Design review of a minibinder against Yersinia pestis orotate phosphoribosyltransferase

Target enzyme: MKAYQREFIEFALNKQVLKFGEFTLKSGRISPYFFNAGLFNTGLDLAKLGRFYAAALMDCGVEFDLLFGPAYKGIPIATTTAVALAEHHERDVPYCFNRKEAKTHGEGGNLVGSPLQGRVMLVDDVITAGTAIRESMEIINAQGATLAGVMISLDRQERGRGEISAIQEVERDYHCKVIAIVTLNDVIRYLEDKPEMAEHLVAVRQYREQYGVTL

Starting binder, 92 residues: SNYTSEELQRRMMALLRELQSGRLSREEAREVIYEALVVLRAFMQQGAEAEDGGNDEDEAEFLNEFLAGLRAWIEANGMPEELAAFYAVIGR

A model of the two together, with the target as the first chain:
Amino acid sequence: MKAYQREFIEFALNKQVLKFGEFTLKSGRISPYFFNAGLFNTGLDLAKLGRFYAAALMDCGVEFDLLFGPAYKGIPIATTTAVALAEHHERDVPYCFNRKEAKTHGEGGNLVGSPLQGRVMLVDDVITAGTAIRESMEIINAQGATLAGVMISLDRQERGRGEISAIQEVERDYHCKVIAIVTLNDVIRYLEDKPEMAEHLVAVRQYREQYGVTL
Amino acid sequence: SNYTSEELQRRMMALLRELQSGRLSREEAREVIYEALVVLRAFMQQGAEAEDGGNDEDEAEFLNEFLAGLRAWIEANGMPEELAAFYAVIGR
């Protein structure tokens, strides 16, 4: 586990973005942990988050020309990531985002920022049920651009109703890499070094046994 | 049957707020609790039927706050039959 990944887990715990306990999911599963990036909600939180996203992007080996942040959660993430790439990595990457207002006939949402072109890195907090990904792909394709990859905070490495995760479905269906700052396996490695968290480690390992995906 | 997740969430919150208002008789509160459980079951059924398993983190945060609020109210008001029904809906 790389230093920035460990630091991100500590940051998420300090902000209570990552919590351990018993959390009922909409599916009926009882998860031993919970992650809500919406609690990254101050200027310093966003500056730090952008640095973590930038570190992961510089580490991932995926080439891209532009950051795209889908409305609404992707917008602040894409912008703070662009700032961090420029300031900390001397990489001045253009960014673009969409408006989520009602469609006017004939086109998708309005685009703001740089022209949406080239190899696009799609940036969001997590991958949801694929709805945001599908809509973003429609926007990207309409501009004649291509998807380079998807960058998110956490990969739960958890299957849906079938045998693979929503992230694995995206990688299969869109032929791209999904990059996460950390995975559930990284969280487990973090907990292994924390004797005071042994009960959480046991619960998270058991949850992975029951619902985890094969990589 | 045609309700979105957002519509179900709004209905769940409205019912919880009505319960917490202090303006209901015990029998009215009982009726509100059972209506909340019907809506909760519909909400969770959408998650169980979703291909991704319904693991949206914003929905999970909402769900856990709603469950905590509803359970706390039922317990504080000594309604054991309704508490049992609550646990039956969430599979505990």

The site on the target included a stretch of strand and loop from Glu22 to Ile30, the nearby Phe34, Asn36 and Lys73, and loops bearing Ala129 and Arg161. The binder faced it mainly with its second and third helices and the loop between them. All structures and binding outcomes here were computed, not measured. Each step was made on the current lead, initially the starting binder, and compared with it.

The first step was Glu61Ser, in the binder's third helix, where the glutamate lay against target Phe34 and hydrogen-bonded to Asn36. With this swap, the predicted interaction was essentially unaltered, and the lead stayed. Serine kept the Phe34 contact without the hydrogen bond, suggesting that the bond contributed little.

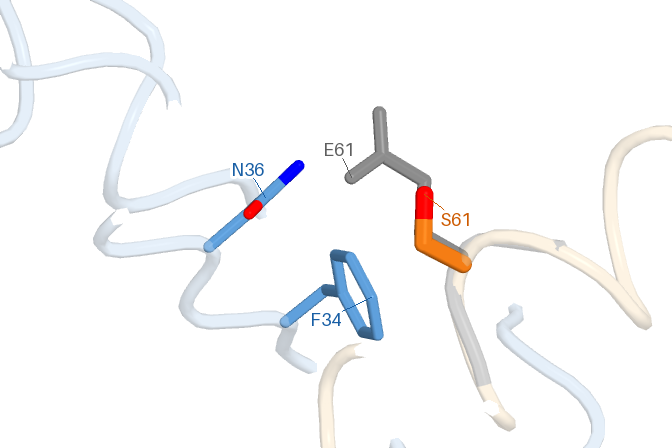
Glu61Ser beside target Phe34 and Asn36, with the old side chain gray, the new one orange and target residues blue. Each close-up shows one of several predicted models, with close polar atoms joined by dashes; the discussion ignores those that don't recur across predictions.

Glu51Asp shortened a binder loop residue that made a backbone hydrogen bond with target Arg161 and sat near the like-charged Glu169. The variant matched the lead in modelled binding and was not kept. Aspartate remained near Glu169 and lost the bond, while binder Gly54 gained a backbone bond to target Lys26, perhaps an even trade.

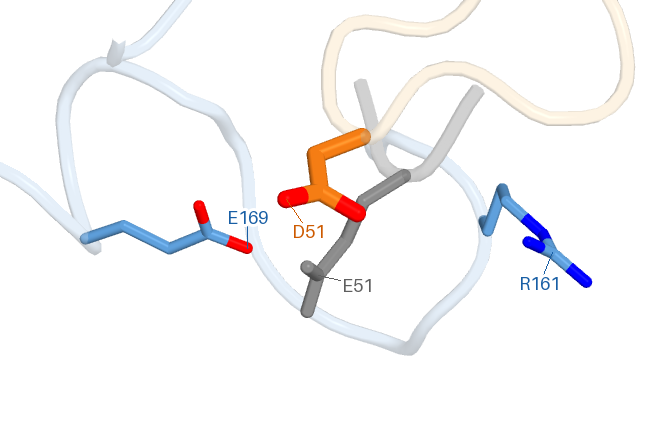
Glu51Asp with target Arg161 and Glu169.

Ala50Asn + Gly54Ile enlarged two residues of the same loop, where the alanine grazed target Arg161 and the glycine grazed Lys26 and Ser27. Affinity was estimated to be lower than the lead's, and the pair was dropped. The variant could not be placed reliably on the target. A branched side chain may have restricted a turn that needed glycine, though neither swap was tested alone.

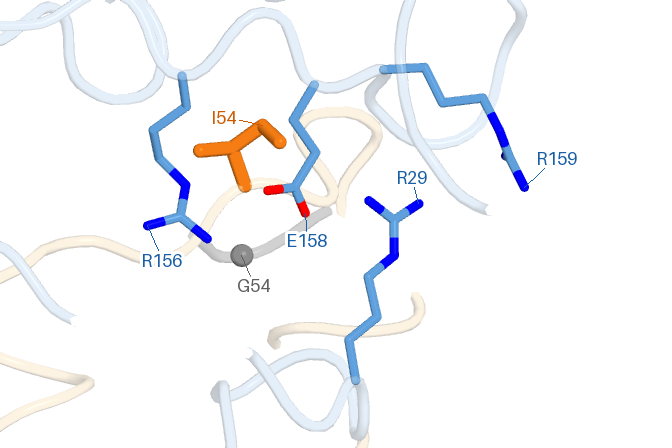
Gly54Ile, overlaid on the earlier design's pose, with target Arg29, Arg156, Glu158 and Arg159.

Asp58Glu lengthened a third-helix residue that formed a salt bridge with target Lys73. In the calculation it neither helped nor hurt binding, so Asp58 stayed. Glutamate kept the bridge and also rested against the lysine, which apparently accepted either length of acid.

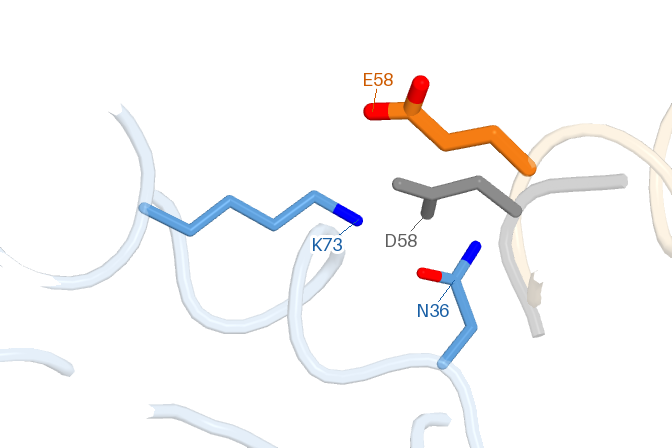
Asp58Glu with target Asn36 and Lys73.

Phe43His + Glu57Arg replaced a second-helix ring that lay against target Lys26 and a third-helix acid at the fringe of Phe34, Phe35 and Arg156. So edited, the binder was expected to bind far less strongly, and both swaps were discarded. No dependable binding arrangement emerged. Arginine may have been repelled by target Lys73, or histidine may have covered Lys26 poorly.

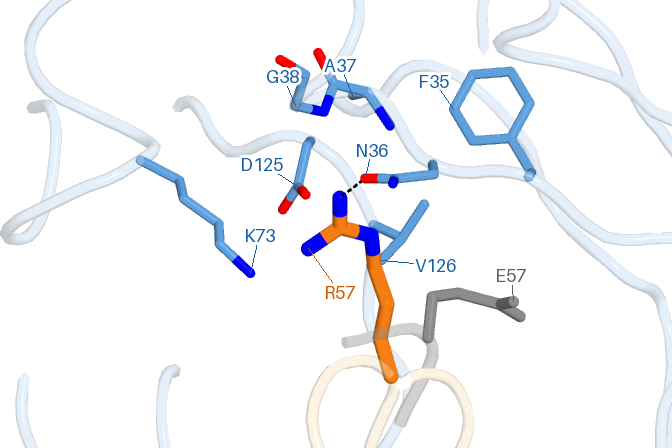
Glu57Arg with target residues including Asn36, Ala37, Lys73 and Asp125.

Phe43Met + Asp52Glu changed the ring beside target Lys26 and a loop residue resting on target Ala129. Predicted binding fell far below the lead's, and the pair was set aside. The binder's position was uncertain, leaving no contacts to explain the loss. A flexible methionine in place of a flat ring and a longer acid in the loop were both plausible causes.

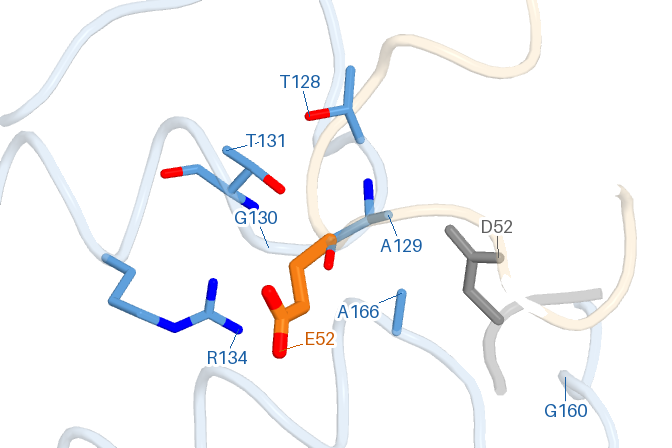
Asp52Glu, overlaid on the earlier design's pose, with target residues including Thr128, Ala129, Gly130 and Thr131.

Ser5Ala + Phe43Tyr altered two binder neighbours of target Lys26, the first-helix serine that hydrogen-bonded to it and the ring that lay against it. Once these were introduced, the modelled interaction held steady, and the lead was unchanged. Alanine only brushed the lysine, while tyrosine preserved the ring contact. Either both swaps were tolerated or their effects cancelled.

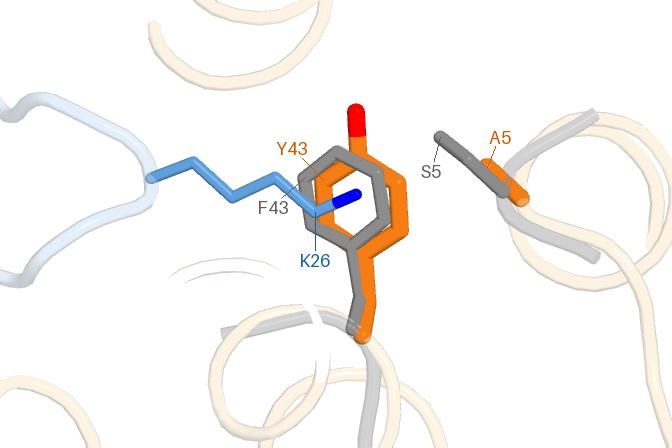
Ser5Ala + Phe43Tyr around target Lys26.

Glu49Asp came at the end of the binder's second helix, where the residue had a backbone hydrogen bond with target Arg161. The variant was predicted to bind on a par with the lead and was not adopted. The bond survived, as might be expected for a main-chain contact with little dependence on side-chain length.

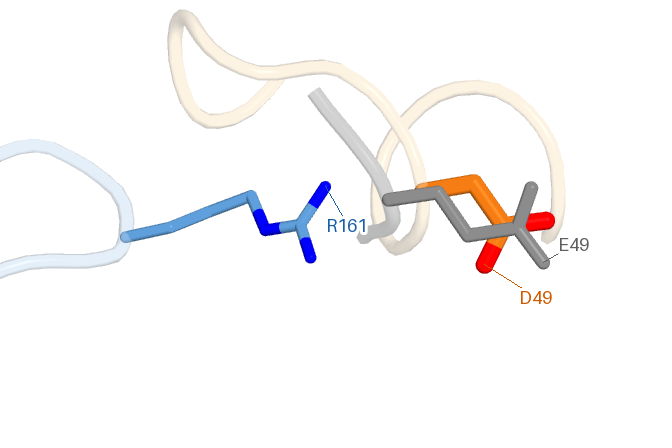
Glu49Asp with target Arg161.

Gly47Gln added a side chain where the second helix lightly touched target Lys26 and Ser27. Estimated affinity was far lower than the lead's, so glycine stayed. The complex could not be modelled with confidence. This lone swap suggested that the helix passed too close to the target loop to fit a glutamine, and that a faint contact need not mean spare room.

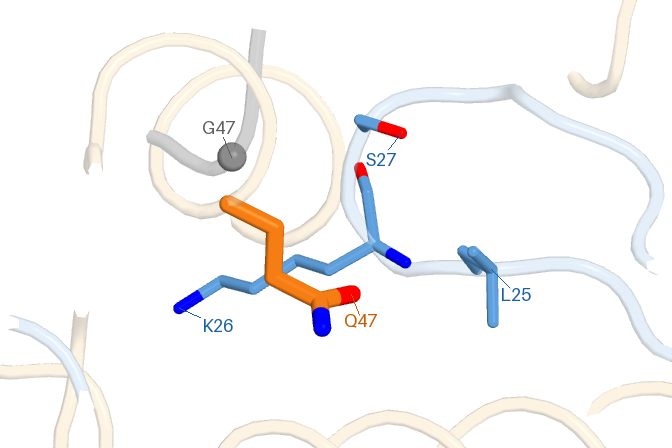
Gly47Gln, overlaid on the earlier design's pose, with target Leu25, Lys26 and Ser27.

Phe43Gln + Gly53His + Glu57Val changed the ring on target Lys26, a loop glycine with a backbone hydrogen bond to Ser27, and the acid bordering Phe34, Phe35 and Arg156. Together they badly hurt computed binding and were rejected. No trustworthy placement was found. Losing the ring or crowding the loop could have been responsible, but the three effects could not be separated.

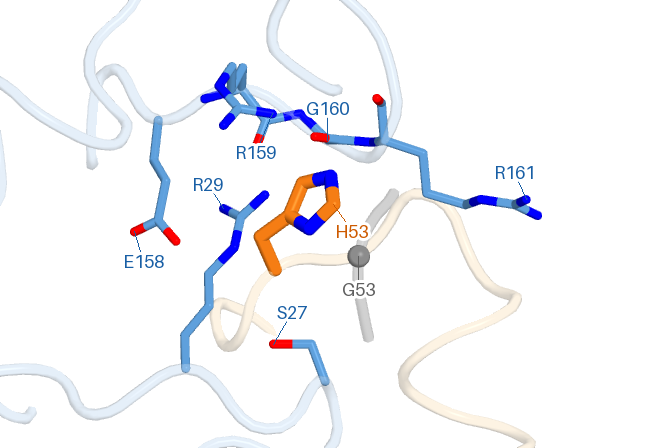
Gly53His, overlaid on the earlier design's pose, with target residues including Ser27, Arg29, Glu158 and Arg161.

Glu61His returned to the binder residue that touched target Phe34 and hydrogen-bonded to Asn36. With histidine there, the binder was expected to bind about as strongly, and the lead stood. The ring lay against both residues and kept the hydrogen bond. As with serine, removing the charge seemed to make little difference in itself.

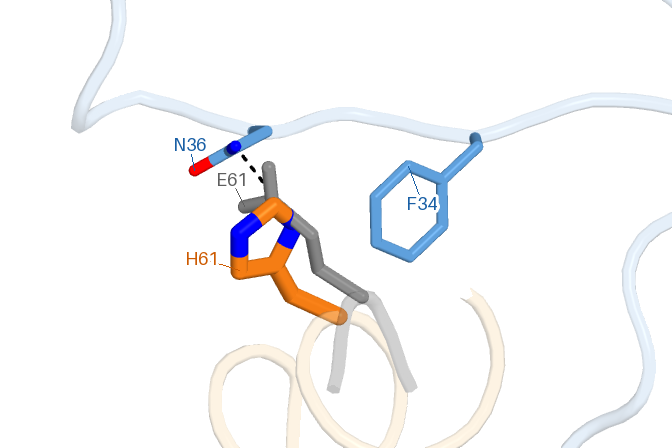
Glu61His with target Phe34 and Asn36.

Glu61Ile replaced that same glutamate, with its Phe34 contact and Asn36 hydrogen bond. Predicted binding moved upward, and this variant became the current lead. Isoleucine nestled against both target residues without the bond, and binder Glu57 settled against target Ala37. Since serine and histidine had brought no gain, a sizeable nonpolar side chain probably suited the aromatic surface of Phe34 better than a polar one.

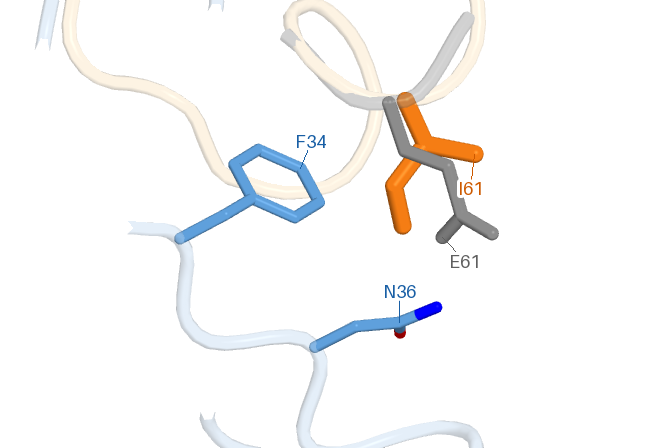
Glu61Ile with target Phe34 and Asn36.

Met44Leu changed a second-helix residue in light contact with target Thr24, Leu25, Lys26 and Gly28. The modelled interaction weakened, and methionine was retained. Leucine pressed on Lys26 and binder Gly54 gained a backbone bond to Ser27, but binder Glu51 lost its backbone bond to Arg161 and Glu57 left Ala37. The branched side chain may have nudged the binder away from those more distant contacts.

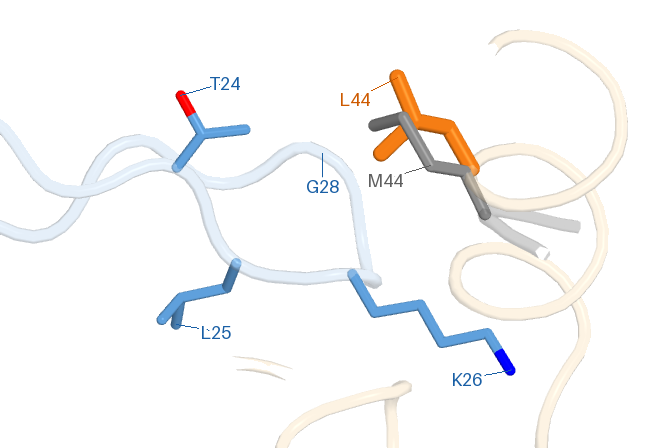
Met44Leu with target Thr24, Leu25, Lys26 and Gly28.

Phe43Asp + Gln46Asp + Ala50Glu put acids in place of the ring on target Lys26, a glutamine hydrogen-bonded to that lysine, and the alanine near Arg161. This binder underperformed the lead in predicted binding and was dropped. Asp43 formed a salt bridge with Lys26, but Asp46 made no lasting contact and Glu50 only skimmed Lys26 and Arg161. Binder Gly54 and Asn55 gained bonds to Ser27, and Leu63 reached Lys26, while the links from binder Glu51 to Arg161 and Glu57 to Ala37 disappeared. Added charge apparently could not repay those losses.

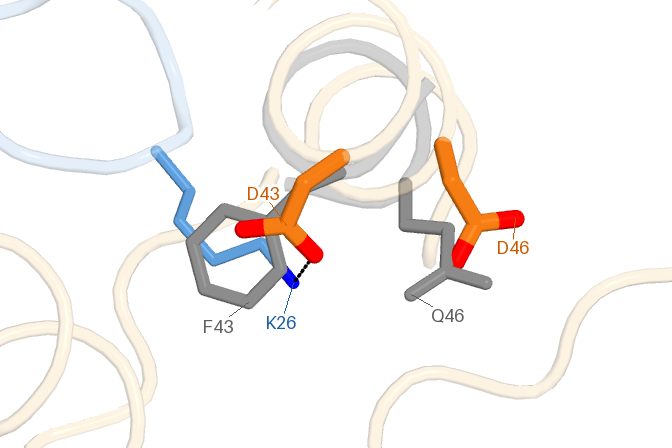
Phe43Asp + Gln46Asp around target Lys26.

Phe43Tyr + Ala60Val changed the ring on target Lys26 and a third-helix alanine touching Phe34. Affinity was estimated to be higher, and the variant became the current lead. Tyrosine stayed on Lys26, valine spanned Leu25 and Phe34, and binder Asn64 came against Thr24, although Glu51 lost its backbone bond to Arg161 and Ile61 its contact with Asn36. Better filling of the hydrophobic patch by valine was the likelier reason, since tyrosine had brought no gain alongside Ser5Ala, but neither swap was isolated.

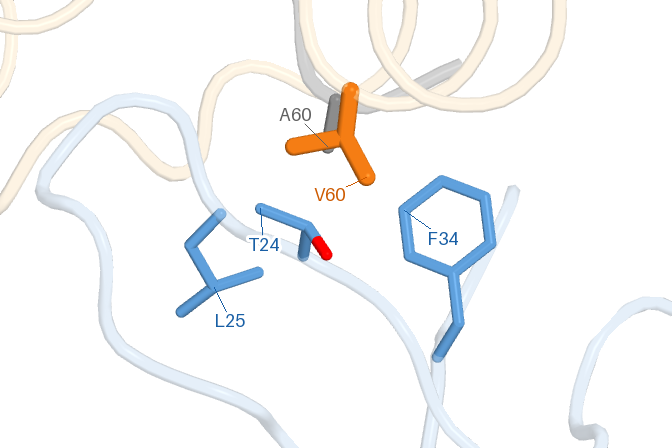
Ala60Val with target Thr24, Leu25 and Phe34.

Next came Leu19Val + Glu57Gln + Ile90Thr. Binder Leu19 had no consistent target contact, and Ile90 grazed Gly28. Glu57 by now lay against target Asn36 and Ala37, bonded to the Ala37 backbone and formed a salt bridge with Lys73, but also sat near the like-charged Asp125. The swaps helped computed binding, and all three passed into the current lead. Gln57 gave up the salt bridge, kept the Ala37 bond and hydrogen-bonded to Asp125. Val19 stayed off the interface, Thr90 brushed Ile30, and binder Arg92 gained a bond to the Glu22 backbone. Turning a repulsion into a hydrogen bond plausibly helped, though the credit belonged to the set.

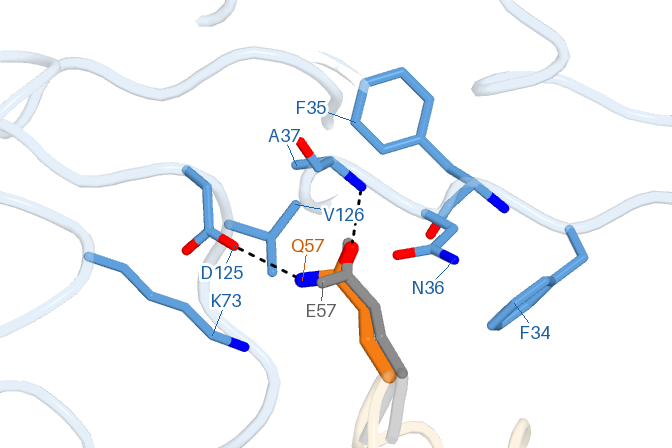
Glu57Gln with target residues including Asn36, Ala37, Lys73 and Asp125.

Asn55Arg + Glu59Asp + Ile61Thr altered a loop residue resting on target Arg156, an acid salt-bridged to Lys26, and the isoleucine on Phe34. The edited binder was expected to bind less strongly and was not kept. Arg55 reached Leu25 and formed a salt bridge with Glu158, but lay close to the positive Arg29 and Arg156. Asp59 kept its bridge, binder Glu51 gained a bond to Thr131, and Thr61 scarcely met Phe34 and Asn36. Charge repulsion and thinner hydrophobic contact could each have contributed.

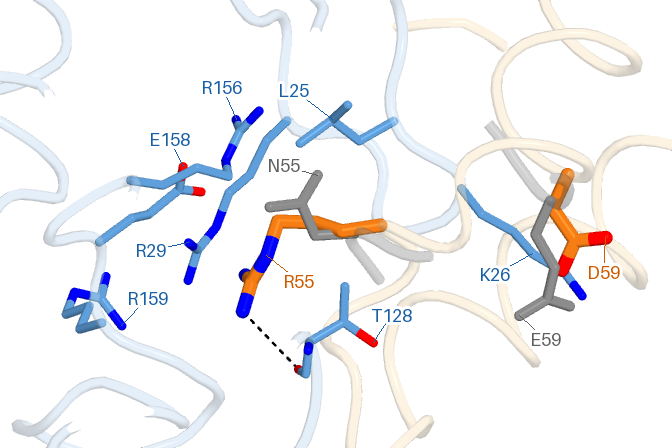
Asn55Arg + Glu59Asp with target residues including Lys26, Arg29, Arg156 and Glu158.

Gln57Phe replaced the binder glutamine that hydrogen-bonded to target Asp125 and the Ala37 backbone. Predicted binding moved downward, and glutamine stayed. The ring lay against Phe34, Asn36 and Lys73 but made neither bond, and binder Arg92 lost its bond to the Glu22 backbone. This polar spot seemed to reward hydrogen bonding more than nonpolar bulk.

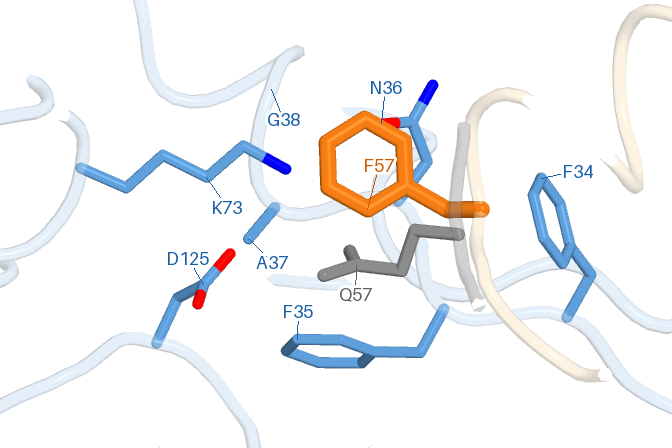
Gln57Phe with target residues including Phe34, Asn36, Ala37, Lys73 and Asp125.

The best design overall carried Leu19Val + Phe43Tyr + Glu57Gln + Ala60Val + Glu61Ile + Ile90Thr. It was predicted to bind far better than the starting binder, with a confidently modelled interface.

Final binder: SNYTSEELQRRMMALLREVQSGRLSREEAREVIYEALVVLRAYMQQGAEAEDGGNDQDEVIFLNEFLAGLRAWIEANGMPEELAAFYAVTGR

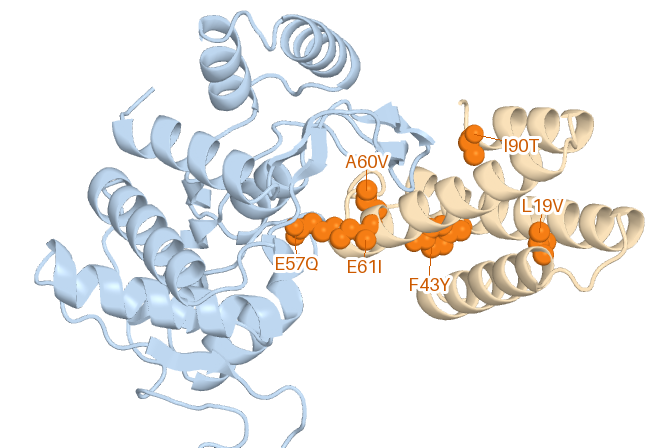
The whole final complex, with the target pale blue, the binder pale orange and side chains that differ from the start as orange spheres.

The predictions favored a binder that covered target Leu25 and Phe34 with branched nonpolar side chains, as Val60 and Ile61 did, with the firmest evidence at position 61. Next door, target Ala37 and Asp125 appeared to prefer a neutral hydrogen-bonding residue such as Gln57. Target Lys26 was held by an aromatic ring at binder position 43, polar Ser5 and Gln46, and an acid at 59. Binder Leu63, Asn64, Leu67 and Arg92 lined the target strand around Thr24 and reached Glu22, though they were never varied.

The predictions argued against glutamine in place of binder Gly47, leucine at 44 and phenylalanine at 57. More tentatively, because those swaps came in groups, they disfavored enlarging Gly53 or Gly54, giving up phenylalanine or tyrosine at 43, and placing arginine at 55 or 57 near the target's own positive charges. Changing only the length of the acids at 49, 51 and 58 offered no predicted gain.